The target is a PCRF domain-containing protein from a Chloroflexota bacterium, and the sequence here may be just one domain of it. Its site is a mostly helical surface where hydrophobic side chains lie among charged and polar ones.

Target sequence: MTNLNADDQSPEKHPSGDKAQVERYQQLVLEYEKLAAEIDGLLMRNDGGTEEMSDEDYRRYRKLADQRDEVHNQLRHLESILFDDN

The starting design is a 63-residue minibinder that faces this surface with its first and third helices: QSFSFRFKRFFEFMIKILRKNLSDEEAEEYEEIFEEILDEEDGDGEEVAETAREIFERVLEEQ

Predicted complex (target, then binder):
């Protein structure tokens, strides 16, 4: 019986918790860049904008944009946890 | 294009963490190292980020 859960050791206050948060931040940055590139590709296939998109392409665009915005929100959340400047 | 902007924010994030564990002088030295890495690997952000993170982890393990 036990205190085996090291992940609940206040990660933002220990070097190993900081390592995990940086790894997560890196993964989110890479995912953001992947989504941005997919959005760019979709826009380029539609003359650089959304005005000429079919309904199917526009639905795809909105889905990608929502996912990118969600990733951005998670990045801001990590920043707020680590800097706690409010 | 603005690819390096996201990785520059990532570097700022790591440096702020290092400042919790290092003196200002030590942290400034690592800031210079990260800027050099960014300049050298300008064409591949994934490699730039991984190189910088490995340095960050070594520094933390030394604390």
């Amino acid at each position: 019986m036990t205190n085996l859960n090291a992940d609940d050791q206040s990660p933002e206050k220990h070097p190993s918790g900081d390592k995990a948060q940086v790894e997560r931040y890196q993964q989110l940055v890479l995912e953001y860049e992947k989504l941005a590139a997919e959005i760019d590709g979709l826009l380029m296939r539609n003359d650089g904008g959304t005005e000429e998109m079919s309904d199917e392409d526009y639905r795809r665009y909105r889905k990608l944009a929502d996912q990118r915005d969600e990733v951005h929100n998670q990045l801001r959340h990590l920043e707020s946890i680590l800097f706690d400047d409010n | 294009q603005s690819f390096s902007f996201r990785f520059k924010r990532f570097f700022e994030f790591m440096i702020k963490i290092l400042r919790k564990n290092l003196s200002d002088e030590e942290a400034e030295e690592y800031e210079e190292i990260f800027e050099e890495i960014l300049d050298e690997e300008d064409g591949d952000g994934e490699e730039v980020a991984e190189t910088a993170r490995e340095i960050f982890e070594r520094v933390l393990e030394e604390q």

All structures and outcomes here are computed rather than measured, with binding judged from models of the complex. Each round makes one or more swaps in the parent sequence, meaning the best binder so far.

## Round 1: F10Q

Should F10Q be avoided, given that Phe10 in the binder's first helix rests against target Val22, Tyr25 and Gln26?

Yes, predicted binding drops. The model cannot place the variant reliably, perhaps because a polar amide poorly replaces a ring on this largely hydrophobic patch.

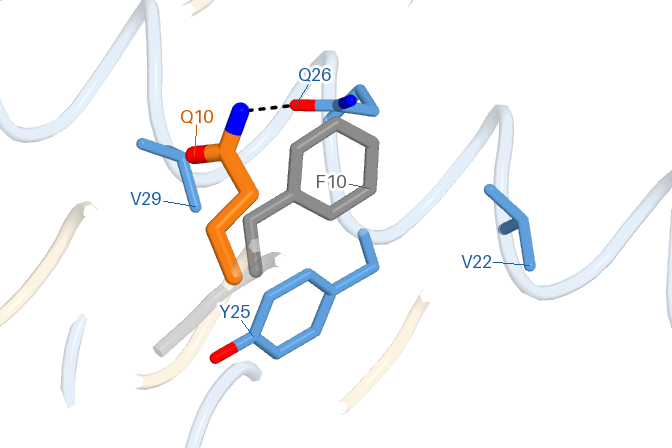
F10Q is shown with the old side chain gray, the new one orange, and target Val22, Tyr25, Gln26 and Val29 blue. These views use one predicted model apiece and draw its polar contacts as dashes; the text follows the consensus of the predictions, so the two can differ.

## Round 2: F10V, E46Q, R53K

In the binder's third helix, Glu46 touches target Leu30, while Arg53 meets target Val22, salt-bridges Glu23 and hydrogen-bonds Gln26. Do E46Q and R53K, together with F10V, reduce the binder's hold?

Yes, the modelled hold is reduced, with no dependable pose. Valine may cover too little of Phe10's patch, though any of the swaps could be responsible.

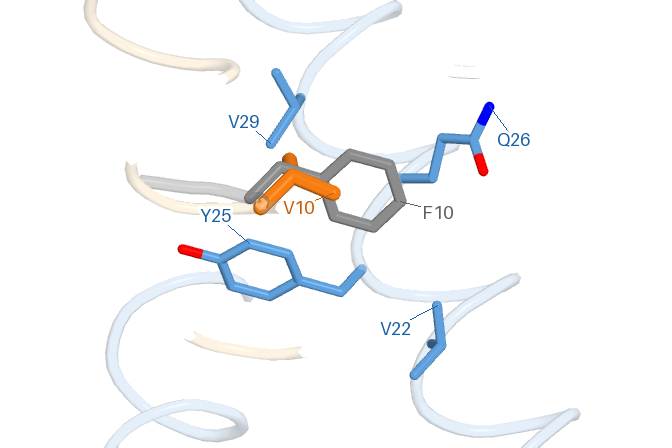
F10V appears beside target Val22, Tyr25, Gln26 and Val29.

## Round 3: F7L, F10M, R53I

Binder Phe7, in the first helix, lies against target Val29 and Leu30. Does F7L, joined by F10M and R53I, make a better, worse or equivalent binder?

A worse one, by prediction, and its placement is uncertain. Two rings and a salt bridge go at once, so the cause cannot be singled out.

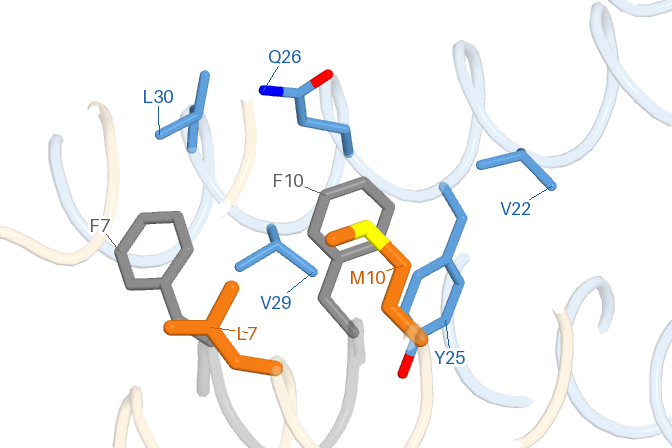
F10M and F7L face target Val22, Tyr25, Gln26, Val29 and Leu30.

## Round 4: F13W

Phe13, in the binder's first helix, sits among target Val22, Tyr25, Leu78, Glu79, Leu82 and Phe83. Is binding diminished in the F13W variant?

Yes, computed binding is diminished, and no convincing complex emerges. The pocket may be too snug for tryptophan's double ring.

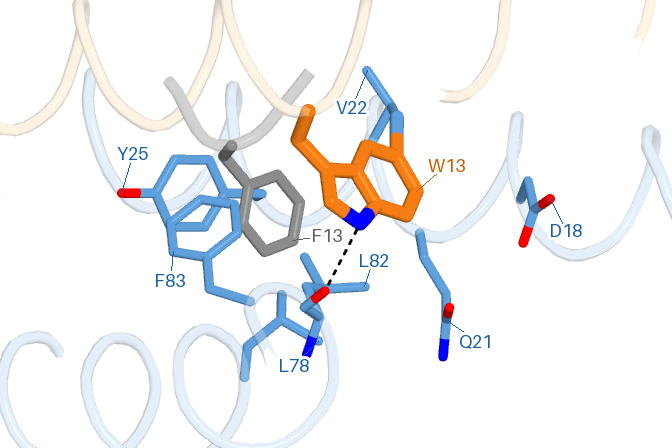
F13W is drawn among target residues including Val22, Tyr25, Leu78, Leu82 and Phe83.

## Round 5: K20E, N21R, R53E

In the binder's first helix, Lys20 salt-bridges target Asp18, while binder Asn21 has no consistent partner. Are K20E, N21R and R53E a favourable combination?

No, the prediction is unfavourable and the pose unresolved. Two acids replace bases that pair with target Asp18 and Glu23, plausibly turning attraction into repulsion.

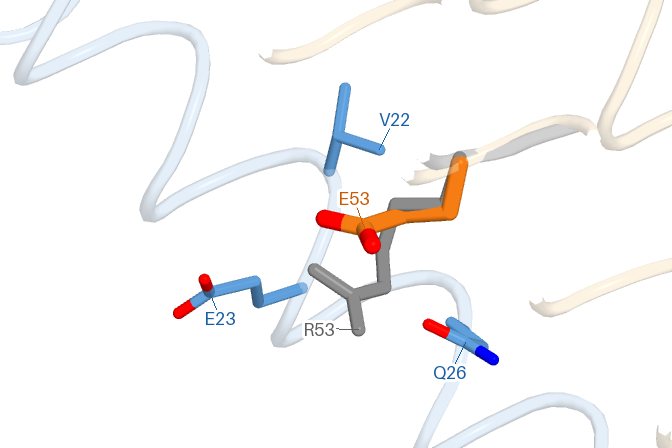
R53E, laid onto the parent's pose, appears with target Val22, Glu23 and Gln26.

## Round 6: R6N, K20E, L60G

Binder Arg6, in the first helix, touches target Tyr32 and salt-bridges Glu33; binder Leu60, in the third, touches target Pro15. Should R6N and L60G with K20E be avoided?

Yes, binding is expected to drop. Without a trustworthy pose, lost salt bridges and glycine's tendency to loosen helices are only possible causes.

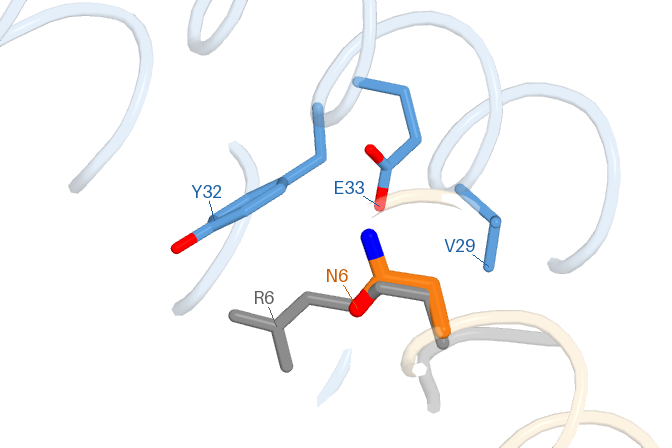
R6N, overlaid on the parent's pose, appears with target Val29, Tyr32 and Glu33.

## Round 7: R9K

Arg9, in the binder's first helix, salt-bridges target Glu79. Does R9K weaken the hold?

No, the predicted hold is about the same, and the swap is not kept. Lysine only grazes target Tyr25, and binder Arg6 also loses its bridge to target Glu33, suggesting that neither salt bridge is essential.

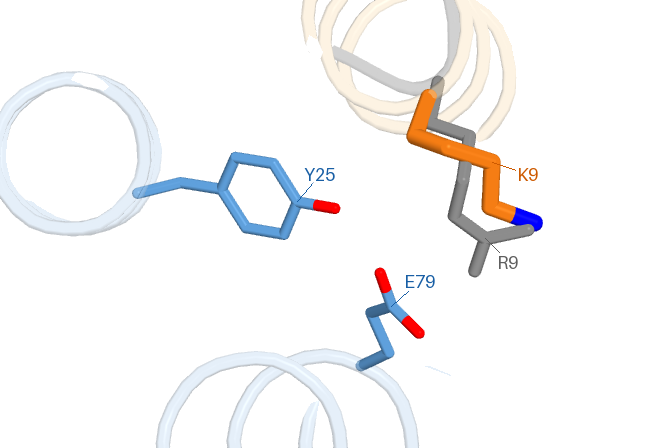
R9K is shown with target Tyr25 and Glu79.

## Round 8: F10Y

F10Y adds a hydroxyl to the ring lying on target Val22, Tyr25 and Gln26. Is the binder better, worse or equivalent?

Worse, in the model, with no settled placement. The hydroxyl may crowd the patch or be buried without a partner.

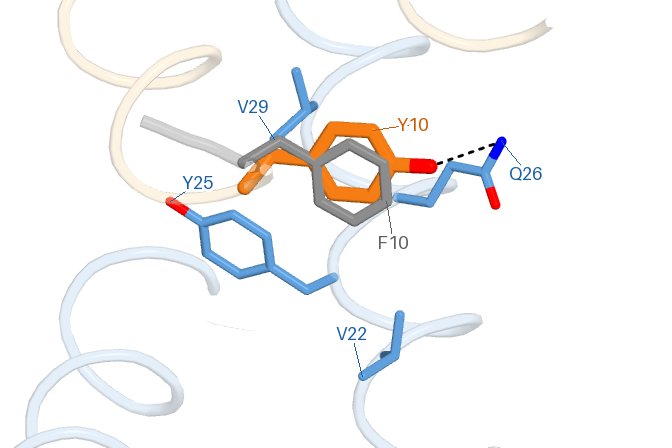
F10Y faces target Val22, Tyr25, Gln26 and Val29.

## Round 9: F7Y, F10W, A49F

Ala49, in the binder's third helix, touches target Gln26, as binder Phe10 does. Is binding diminished by F7Y, F10W and A49F together?

Yes, predicted binding is diminished, leaving the starting design as the parent sequence. The pose is uncertain, but three enlarged side chains could overfill the interface.

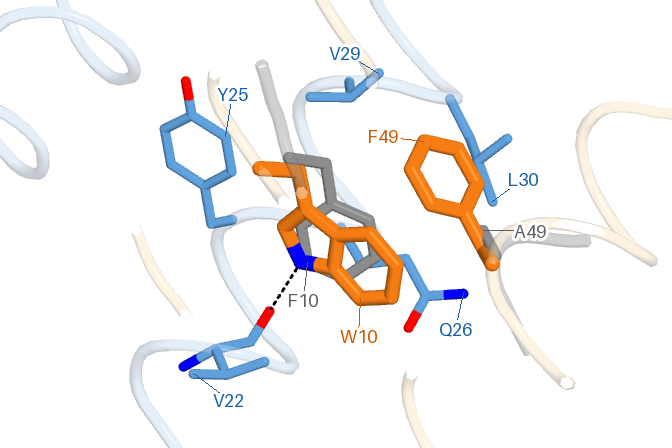
F10W and A49F appear with target Val22, Tyr25, Gln26, Val29 and Leu30.

## Round 10: N21Y

Asn21, in the binder's first helix, makes no lasting contact with the target. Could you say whether N21Y is a favourable change?

Yes, the predicted gain is large, and this variant becomes the parent sequence. Tyrosine packs against target Lys13 and Pro15 and hydrogen-bonds to Asp18 and the backbone of His14. It seems well suited to this junction of loop and helix, offering a broad ring for packing and a polar tip with more reach than asparagine has.

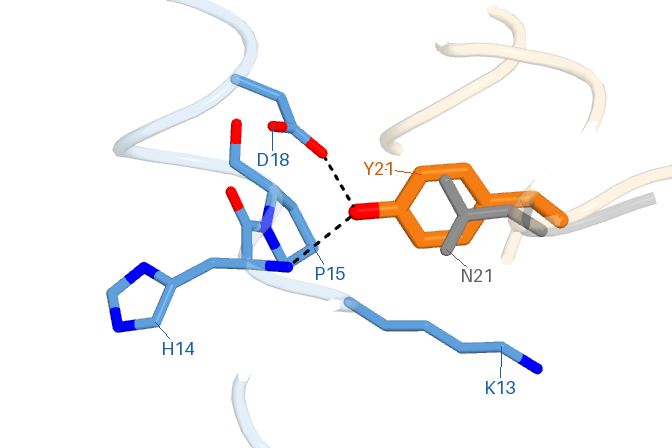
N21Y is drawn beside target Lys13, His14, Pro15 and Asp18.

## Round 11: G45I

Gly45, in the binder's third helix, just brushes target Leu30. Should G45I be avoided?

Yes, modelled binding drops. Isoleucine reaches target Leu30 and Glu33, but binder Phe7 loses contact with that leucine. The added bulk may displace existing packing while pressing a nonpolar group against a charge.

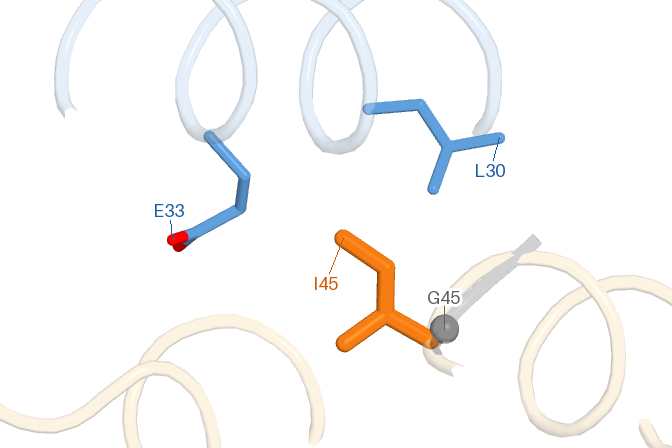
G45I appears with target Leu30 and Glu33.

## Round 12: L60I

Binder Leu60 now rests on target Pro15 and Lys19. Does L60I loosen the hold?

No, the computed hold hardly changes, and the parent sequence stays. Isoleucine keeps only target Pro15. Elsewhere, binder Ser4 and Arg6 gain hydrogen bonds to target Glu33 and His72 respectively, while binder Phe3 leaves target Glu33. Gains and losses may cancel.

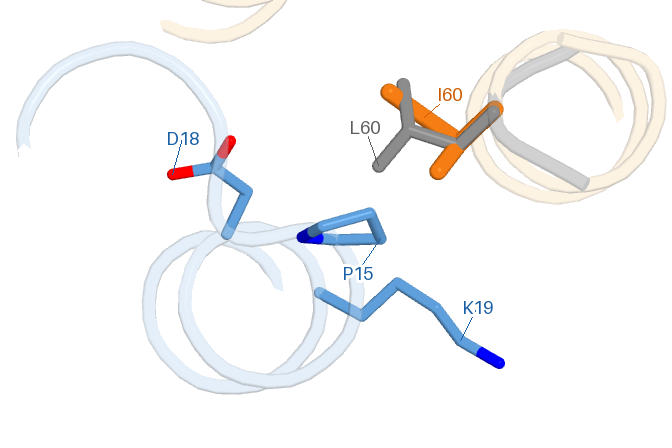
L60I is shown near target Pro15, Asp18 and Lys19.

## Round 13: R6T

Binder Arg6 now lies against target Tyr32 and hydrogen-bonds to it. Is the R6T binder better, worse or equivalent?

Roughly equivalent, by prediction, so arginine stays. Threonine touches target Val29 and Tyr32 and hydrogen-bonds Glu33, suggesting that a short polar residue can serve here too.

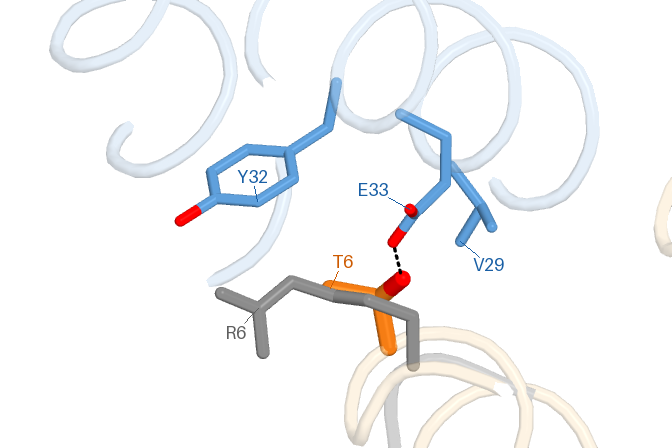
R6T faces target Val29, Tyr32 and Glu33.

## Round 14: F7L, F10K, R53N

Between them, binder Phe7, Phe10 and Arg53 cover target Val22, Glu23, Tyr25, Gln26, Val29 and Leu30. Is binding diminished with F7L, F10K and R53N?

Yes, predicted binding is greatly diminished, and no reliable pose remains. Lysine's charge on a hydrophobic patch is a plausible cause, though the swaps are not separated.

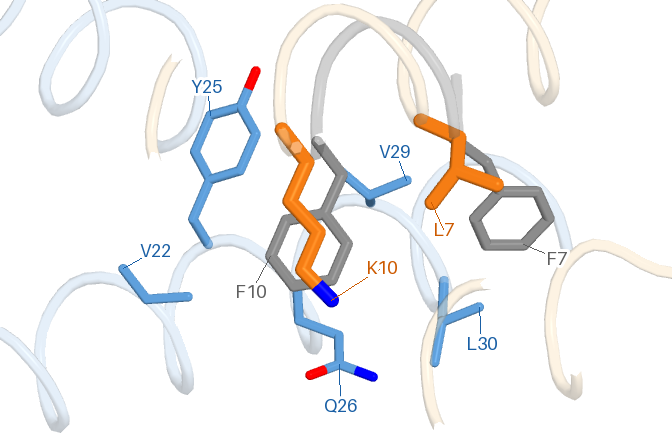
F10K and F7L appear with target Val22, Tyr25, Gln26, Val29 and Leu30.

## Round 15: F10Q

Binder Phe10 still contacts target Val22, Tyr25 and Gln26. Is F10Q favourable now that the parent sequence carries Tyr21?

No, it is modelled as strongly unfavourable. Glutamine touches target Tyr25 and Val29 and hydrogen-bonds Gln26, but leaves Val22. Binder Phe7 loses its packing, and binder Glu50 its hydrogen bond to target Gln26. The new polar contact apparently cannot replace the ring.

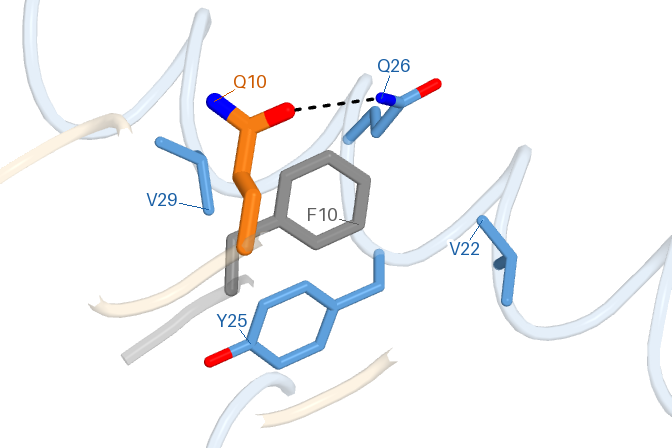
F10Q is drawn with target Val22, Tyr25, Gln26 and Val29.

## Round 16: R6Q, F7L, K16A

Along the binder's first helix, Arg6 meets target Tyr32, Phe7 meets target Val29 and Leu30, and Lys16 meets target Phe83. Should the combination of R6Q, F7L and K16A be avoided?

No, it boosts predicted binding, and all three swaps enter the parent sequence. Glutamine still touches target Tyr32, leucine has no regular partner, and alanine nestles against target Leu82 and Phe83. Binder Phe13 also gains target Gln21, and binder Arg9 meets target Arg76 despite their like charges. Small, helix-friendly alanine may suit its hydrophobic neighbours, but no single swap can take the credit.

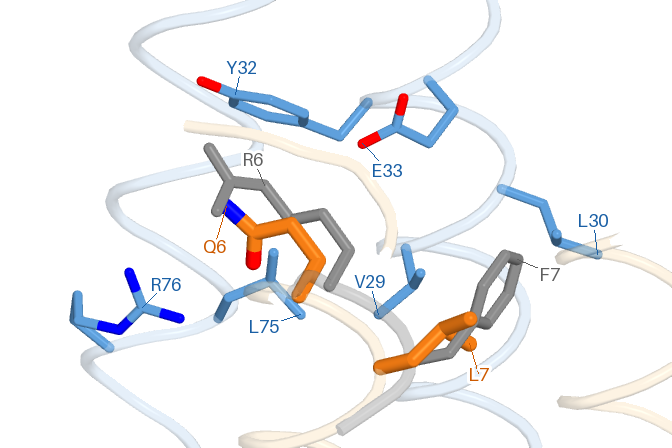
R6Q and F7L appear with target Val29, Leu30, Tyr32, Glu33, Leu75 and Arg76.

## Round 17: Q6T, F10Q, E50Q

Binder Gln6 touches target Tyr32, and binder Glu50, in the third helix, hydrogen-bonds target Gln26 within Phe10's patch. Do Q6T, F10Q and E50Q reduce the hold?

Yes, the expected hold is reduced, so none is kept. Binder Thr6 and Gln10 hydrogen-bond to target Glu33 and Gln26 respectively, while binder Gln50 finds no stable contact. Even a regained salt bridge from binder Arg53 to target Glu23 does not compensate. Losing the ring probably contributes, since F10Q alone also lowers predicted binding.

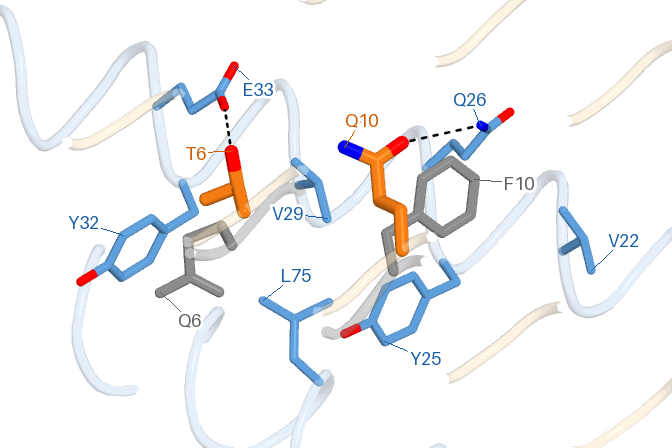
F10Q and Q6T face target residues including Val22, Tyr25, Gln26, Val29, Tyr32 and Glu33.

## Which design comes out best?

It is the one from round 16, carrying R6Q, F7L, K16A and N21Y. Its interface is confidently modelled, and it is predicted to bind far better than the start.

Final sequence: QSFSFQLKRFFEFMIAILRKYLSDEEAEEYEEIFEEILDEEDGDGEEVAETAREIFERVLEEQ

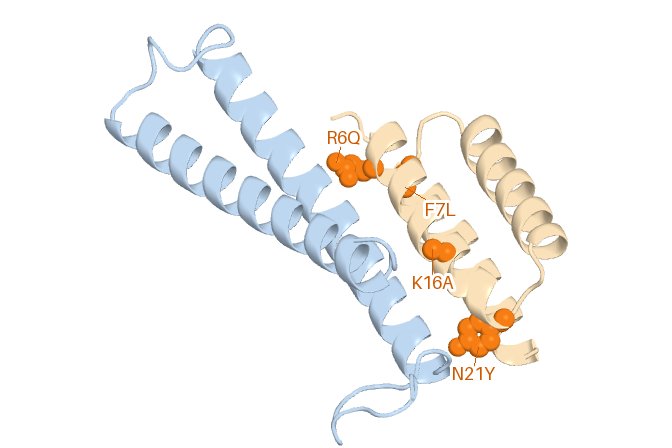
The whole final complex shows the target in pale blue, the binder in pale orange, and side chains that differ from the start as orange spheres.

## What does this target want from a binder?

The predictions favour phenylalanine at binder positions 10 and 13, covering target Val22 and Tyr25 and the adjoining Leu78 and Leu82. They also favour tyrosine at position 21, where it can pack and hydrogen-bond along the target stretch from Lys13 to Asp18.

At the edges, binder position 6 accepts several polar residues, position 9 arginine or lysine, and position 60 leucine or isoleucine. Binder Gln6, Leu7 and Ala16 are supported as a set. Binder Lys20, paired with target Asp18, and binder Arg53, bonded to target Gln26, look worth keeping, although neither is changed alone.

The predictions argue against replacing binder Phe10, even with tyrosine, against enlarging Phe13 to tryptophan or Gly45 to isoleucine, and, more tentatively, against placing acids opposite target Asp18 and Glu23.